# Fitting a minibinder to a helical face of cytidylate kinase

The binder covers a largely helical surface of cytidylate kinase from Candidatus Hakubella thermalkaliphila, where exposed hydrophobic side chains lie among charged and polar ones.

Target: MAVVTISRQKGSGGRILAHKLAKKLGYRCVGKDELLELSKKYGLLPKEFEAADERDPGFFVDDVEERYFIAMNKIIWKLAEEGDVVIIGRAGAAILQHFPHSYHIRVIAPVEDRIKRVSEKYNLSYQQATKEVERSDKNRAGYHRRIYKVEIDNPQLYDLVLNTPKLDIERTCDFLADSIKKSHARSQL

Starting binder, 65 residues: MKRRQRKALRIFKAIVGDSPNVEAKLSKKGNLAVRYNGRWYVFPDDDKATTSFQFVFGILRFLRS

Structure prediction before any mutation:
Amino acid sequence: MAVVTISRQKGSGGRILAHKLAKKLGYRCVGKDELLELSKKYGLLPKEFEAADERDPGFFVDDVEERYFIAMNKIIWKLAEEGDVVIIGRAGAAILQHFPHSYHIRVIAPVEDRIKRVSEKYNLSYQQATKEVERSDKNRAGYHRRIYKVEIDNPQLYDLVLNTPKLDIERTCDFLADSIKKSHARSQL
Amino acid sequence: MKRRQRKALRIFKAIVGDSPNVEAKLSKKGNLAVRYNGRWYVFPDDDKATTSFQFVFGILRFLRS
């Protein structure tokens, strides 16, 4: 029983990697939609979730943001306790840093590769895609810095950092799934 | 002022919930005190902490390490 966290840059292929890895492990994959639904149990309206999710709260955390961050911490910790889960984003590596049988992966790519992927995926101009990538990077960095006092790009926060443009994602996920299964089996002694 | 520490206590309790191994309160001096696995720890208000959340997550990270 293990928990995997995937931290990713927008346009890096990290969400795709997370879903493929979860499928190969037989684990749940928990991203935005799943977290939104779970957050309702904590009294968050969809619009309140959207207002705070993966955004930089700034220096002053308001009441909605407070409820959001409390809820996300409780949800992520509970998912880890249930196990057999891949959790996408939301500072999972910081929250679960010392959680037993946790595996923290960050997925990155060069900015030009990410802009191209975002442009193609969302049918955006190069300039629009550049703005989206920059906004996402800034928001996710602020999300980590302001609440968890960690830098999202600090490699020591993760067990593995994957730079995707030269990777065969399918074969990489095969390797990761096998490695996680073998590591977990050995630690059961 | 103890407002920051009362906020930190509320956030801490909200995150950890009802756990038999964890108890939290404010000390007489207004510092956050946490009983974790039978041992009490006192966490002074660190002026270098910029928000109540950062303070709480620093405590959680310490206790869970």

The binder's first helix lies against target E66, I70, N73 and K74. Its second helix shares part of that surface and reaches W77, Q97, H98 and the stretch from R145 to K149. All structures and outcomes here are computed, with binding predicted from a model's assessment of the interface and never measured. Each candidate changes binder residues in the best design so far and is compared with it.

## The hydrophobic patch around target I70 and I147

The first candidate combines I11V and F57Y. I11, in the first helix, rests on target I70, while F57, in the second, meets N73, I147 and Y148. Predicted binding is reduced. The model finds no reliable placement for the binder, so neither the shorter side chain nor the added hydroxyl can be singled out.

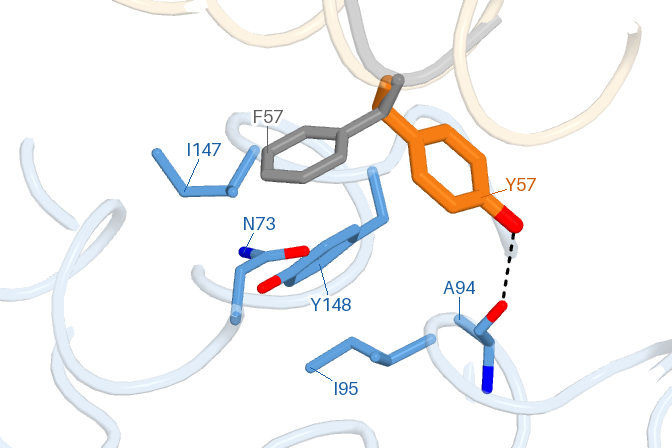
F57Y near target N73, I147 and Y148, with the old side chain gray, the new one orange and target residues blue. In every panel, a dashed line is a polar contact in that particular model; the text follows the consensus of the predictions, so the two can differ.

Next come R10L and F53L. R10 forms a salt bridge with target E66, and F53 nestles among V61, E66, F69, I70 and I147. The pair is predicted to diminish binding, and the pose becomes uncertain. Leucine supplies neither a positive charge nor a broad ring, and either loss could matter.

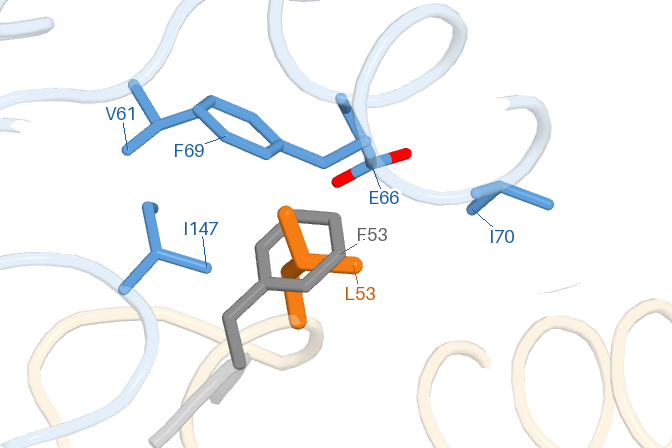
F53L among target V61, E66, F69, I70 and I147.

I11V returns with A14M and K48R. I11 and A14 both touch target I70, A14's backbone hydrogen-bonds to K74, and the loop residue K48 has no lasting partner. Predicted binding is weaker. No dependable pose emerges, though methionine might crowd a space that suits alanine.

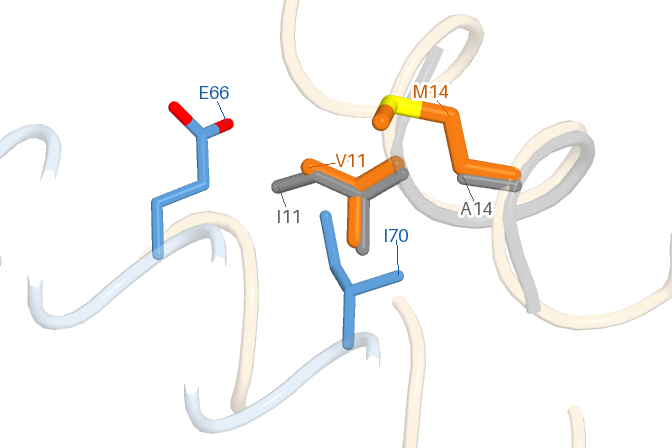
A14M and I11V beside target E66 and I70.

F53I, Q54R and F57R rework the second helix. The phenylalanines flank target I147, and Q54 hydrogen-bonds to the backbone of R145 and R146. Predicted binding is sharply reduced, and the binder has no settled position. Removing both rings while adding positive charge near a basic stretch is a plausible cause.

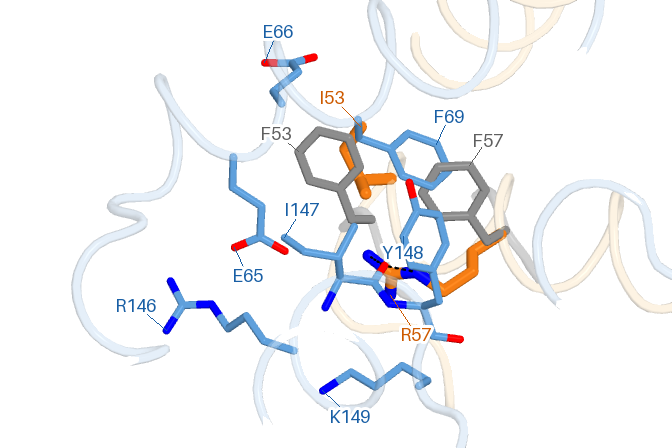
F57R and F53I near target E66, F69, I147 and Y148.

I15L alters a first-helix residue lying on target I70 and N73, while Q54D replaces the glutamine that bonds to the target backbone. This candidate is inferior by the score and cannot be placed with confidence. Aspartate might complement the nearby positive charges, but it is shorter and cannot donate hydrogen bonds.

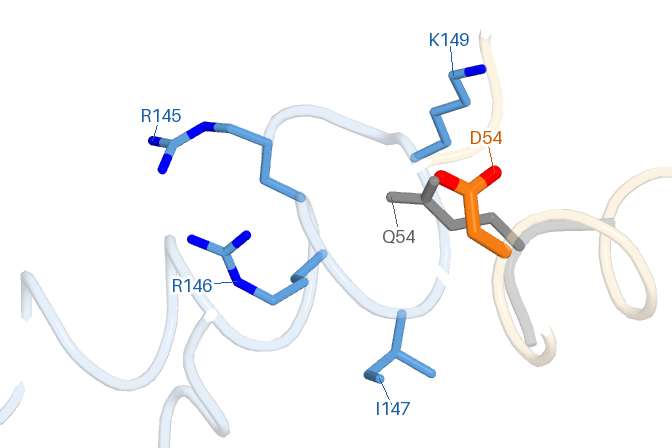
Q54D beside target R145, R146, I147 and K149.

Another candidate joins I15L to R10G and F57D, changing the residues that meet target I70, E66 and Y148, respectively. It is predicted to destabilize the complex greatly. There is no trustworthy pose to inspect, but glycine tends to loosen helices, and aspartate is a poor partner for hydrophobic surface.

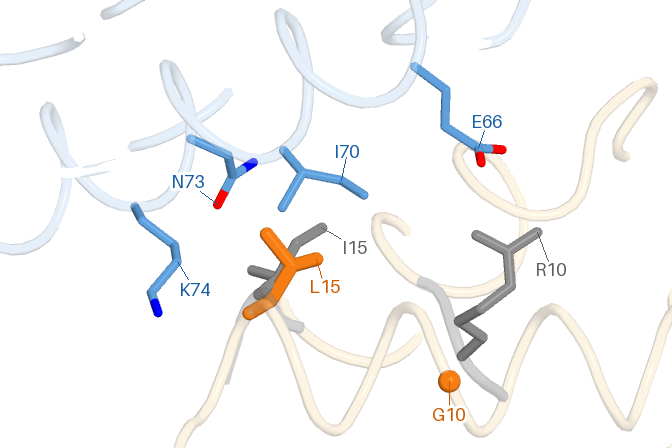
I15L and R10G near target E66, I70, N73 and K74.

## From target E66 across to W77

S19R changes a loop serine with no regular target contact, and F53Y adds a hydroxyl to the ring beside target E66 and I147. Together they are predicted to boost binding greatly, and both are carried forward. R19 lies on W77 and forms a salt bridge with E81, while Y53 hydrogen-bonds to E66. Binder I15, V16 and L60 also gain contact with W77. Covering this large ring probably helps, although the two changes share the credit.

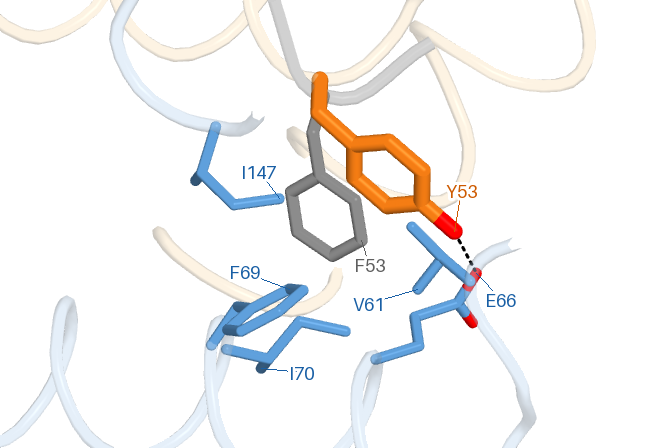
F53Y among target V61, E66, F69, I70 and I147.

A14G removes the methyl group resting on target I70, and G58K adds a side chain at a second-helix position with no stable contact. Predicted binding is much weaker. G14 only grazes I70 and K74, K58 finds no partner, and Y53 loses its hydrogen bond to E66. Poorer packing and a more flexible first helix may both contribute.

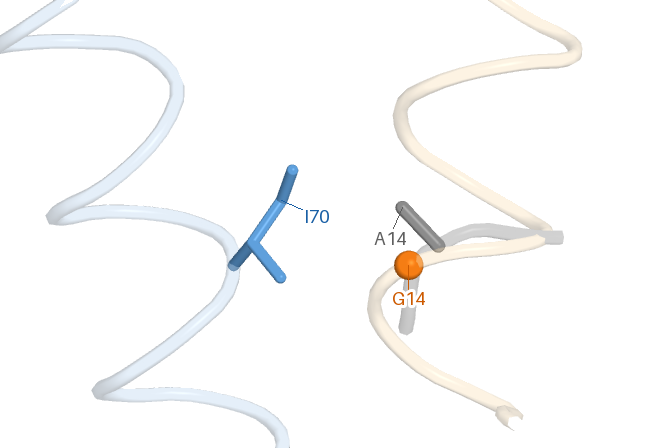
A14G next to target I70.

K28D reverses a loop charge outside the contacts, and F57H replaces the ring against target N73, I147 and Y148. Predicted binding is improved, so both changes join the best design so far. D28 makes no steady contact, H57 keeps only Y148, and binder I11 and I15 now reach F69. The smaller ring may let the helices settle differently, but other contacts are lost and the gain has no clear explanation.

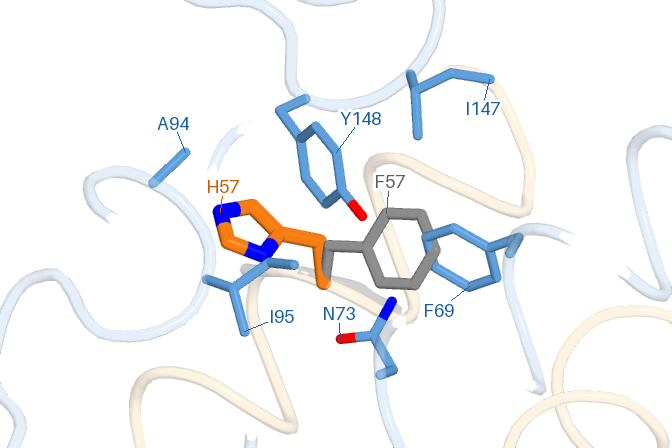
F57H near target F69, N73, I147 and Y148.

K7A, I15V and R19H shorten three side chains. K7 only brushes target E66, I15 spans F69, I70, N73, K74 and W77, and R19 engages W77 and E81. Predicted binding is greatly reduced, leaving no convincing pose. Valine probably fills less of the surface, and histidine lacks arginine's reach and dependable charge.

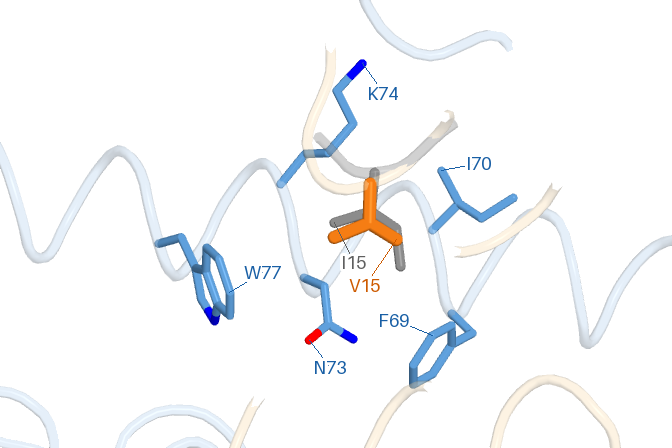
I15V against target F69, I70, N73, K74 and W77.

## Target W77 and the neighboring loop

The next changes are V16Y, Y53V and R64F. V16 and R64 touch target W77, and R64 also hydrogen-bonds to N73 and the I95 backbone. Y53 now bonds to E65 and the E66 backbone while lying on F69 and I147. The candidate is far inferior by the score. Y16 hydrogen-bonds to W77 and F64 touches it, but I15 and R19 lose that contact, and V53 retains only packing on E65 and F69. The new rings apparently cannot offset these losses.

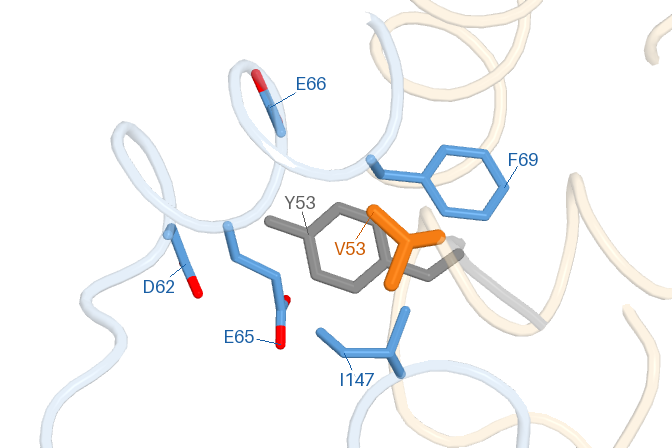
Y53V near target D62, E65, E66, F69 and I147.

R10N, I11F and R64K alter the salt bridge to target E66, the packing on E66 and F69, and the hydrogen bonds around N73. Predicted binding is far weaker, and the binder's placement is unresolved. The lost charge at 10, extra bulk at 11 and more limited hydrogen bonding at 64 are all possible causes.

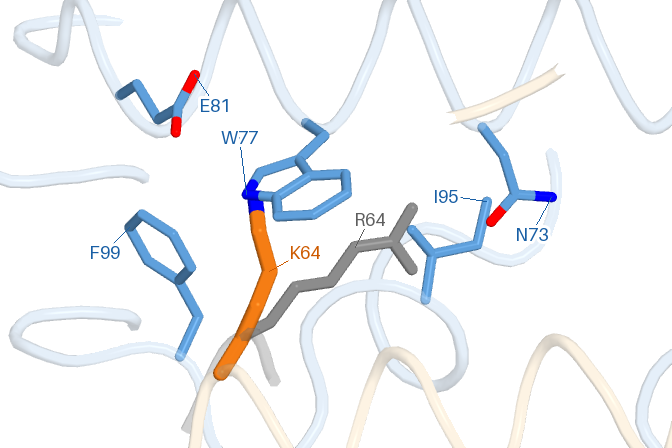
R64K near target N73, W77, E81 and I95, with the variant laid onto the earlier design's pose.

R10E changes the partner of target E66, and S65D changes the terminal serine, which has touched H98. They are predicted to diminish binding severely. No pose is credible, but E10 would be expected to repel E66. Every replacement of R10 so far has fared poorly, though always alongside other changes.

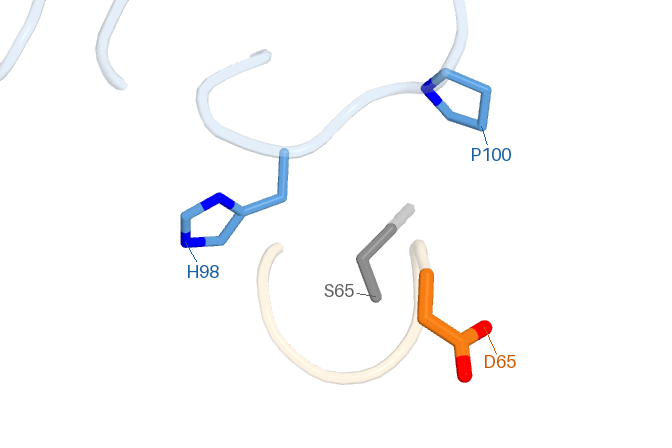
S65D near target H98 and P100, with the variant laid onto the earlier design's pose.

R4K, L60V and R64L follow. R4 has no consistent contact, L60 rests on target N73 and W77, and R64 combines W77 packing with its hydrogen bonds. The set is predicted to stabilize the complex and is carried forward. K4 remains free, V60 keeps W77, and L64 lies against both W77 and F99. Leucine may fit these rings well enough to replace the polar bonds. Since F64 appeared in a weaker candidate, hydrophobicity alone may not suffice.

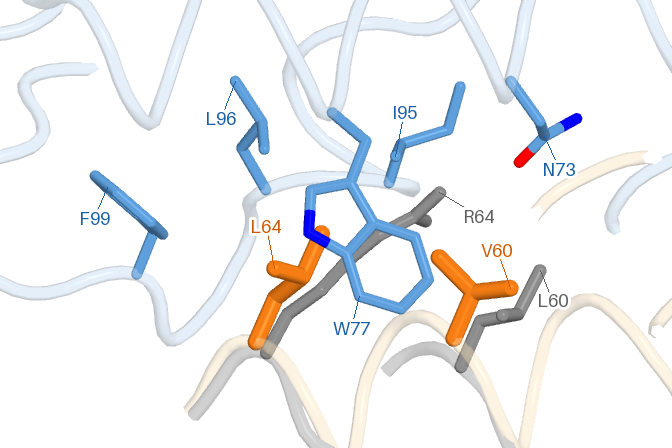
R64L and L60V near target N73, W77, I95 and F99.

## The rim at target H98 and K149

A14G is now combined with I59A and R61Q. A14 touches target I70, I59 has no steady contact, and R61, in the second helix, leans on H98. Predicted binding is reduced. Q61 keeps H98 and hydrogen-bonds to the A94 backbone, A59 stays uninvolved, and G14 again scarcely reaches I70. The new bond seems insufficient compensation.

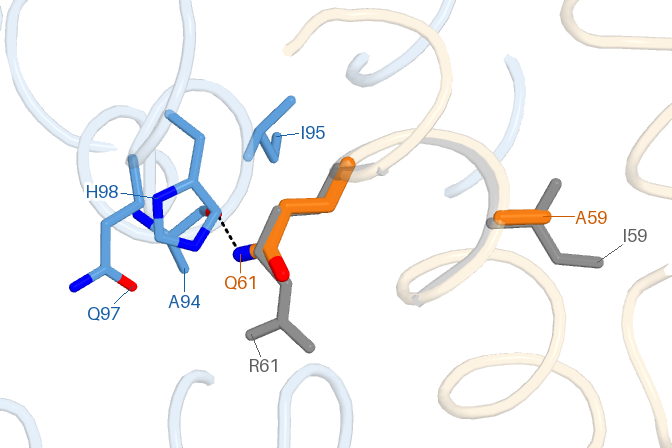
R61Q and I59A near target A94, I95, Q97 and H98.

V16I and R19I change two residues on target W77, the latter also paired with E81, while R61N changes the one on H98. Predicted binding is much weaker. N61 keeps H98 and bonds to Q97, but neither isoleucine holds a target contact, and I15 also leaves W77. Uncovering that ring and losing the salt bridge are the likely costs.

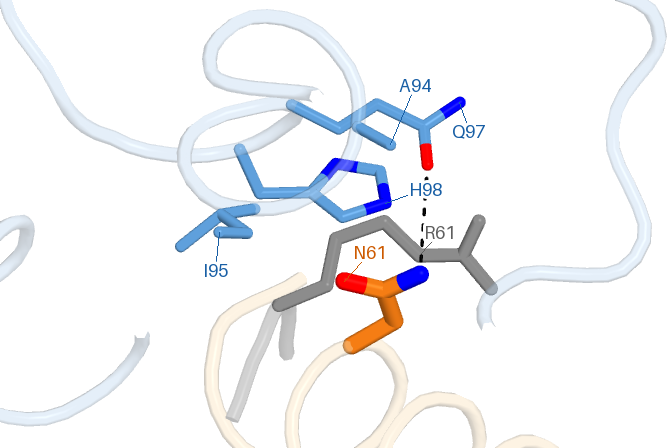
R61N beside target A94, I95, Q97 and H98.

A14G and R61Q are then tried without I59A, again altering the contacts with target I70 and H98. They are predicted to destabilize the complex markedly. Q61 bonds to the I95 backbone, but G14 makes only faint contact, and I15, V16 and R19 all lose W77. I59A thus appears to have softened the earlier loss, for reasons its contacts do not reveal.

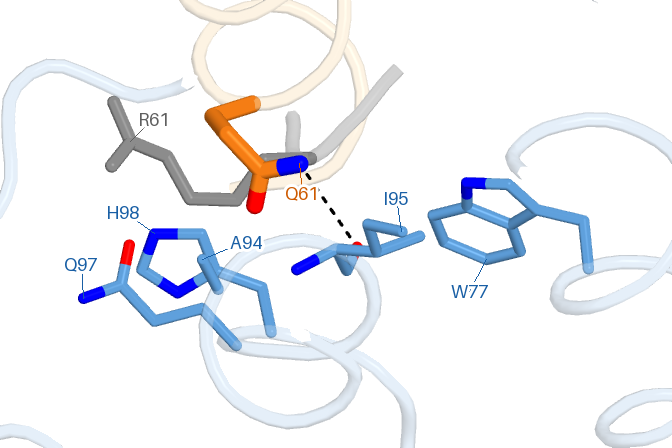
R61Q near target W77, A94, I95, Q97 and H98.

Q5N shortens a first-helix residue without a regular partner, and K48D replaces a loop lysine whose backbone now hydrogen-bonds to target K149. Predicted binding is essentially unchanged, and neither change is kept. N5 and D48 hold no contacts, but binder D47 forms a salt bridge with K149, perhaps balancing the lost bond.

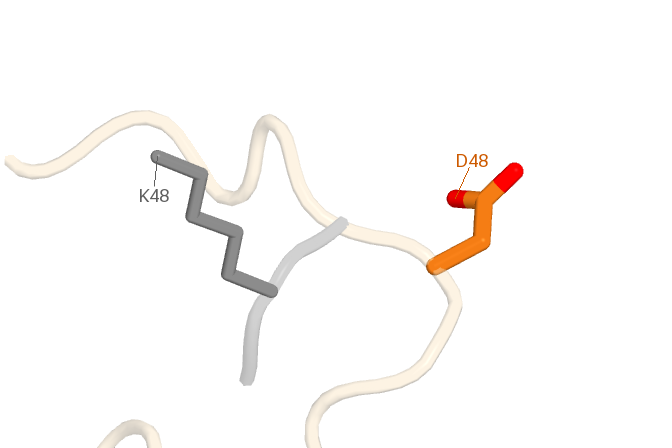
K48D, with the old binder laid onto the new pose and no target residue close enough to draw.

## What this target wants

The best design overall carries R4K, S19R, K28D, F53Y, F57H, L60V and R64L. Its modelled interface is confident, and its predicted binding is far stronger than at the start.

Final binder: MKRKQRKALRIFKAIVGDRPNVEAKLSDKGNLAVRYNGRWYVFPDDDKATTSYQFVHGIVRFLLS

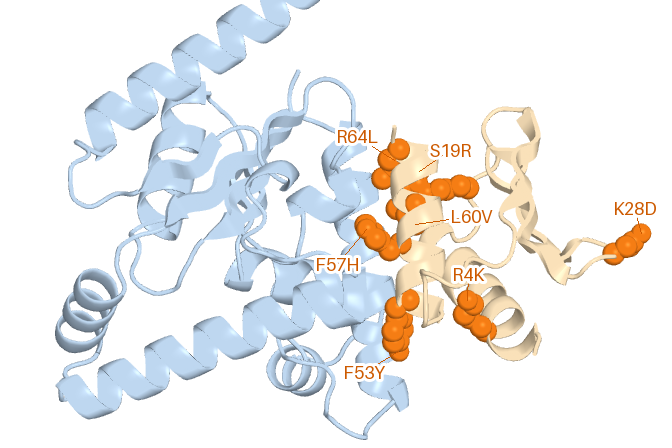
The final complex, with the target pale blue, the binder pale orange and side chains that differ from the start as orange spheres.

Because changes came in groups, the preferences at individual positions are inferences. The predictions favor surrounding target W77 with aliphatic side chains at binder positions 15, 16, 60 and 64, the last also reaching F99. They favor arginines at 10 and 19 to pair with target E66 and E81, and I11, A14 and I15 to cover F69 and I70.

On the second helix, they favor a tyrosine at 53 that both packs and hydrogen-bonds near target E65 and E66, and a compact ring at 57 against Y148. Q54 bonds to the target's R146 backbone, and R61 covers H98.

The predictions disfavor glycine at 14, aliphatic replacements at 53, arginine or aspartate at 57, and giving up either arginine salt bridge. Above all, they argue against uncovering W77: candidates that gain a hydrogen bond while losing packing on that ring consistently fare much worse.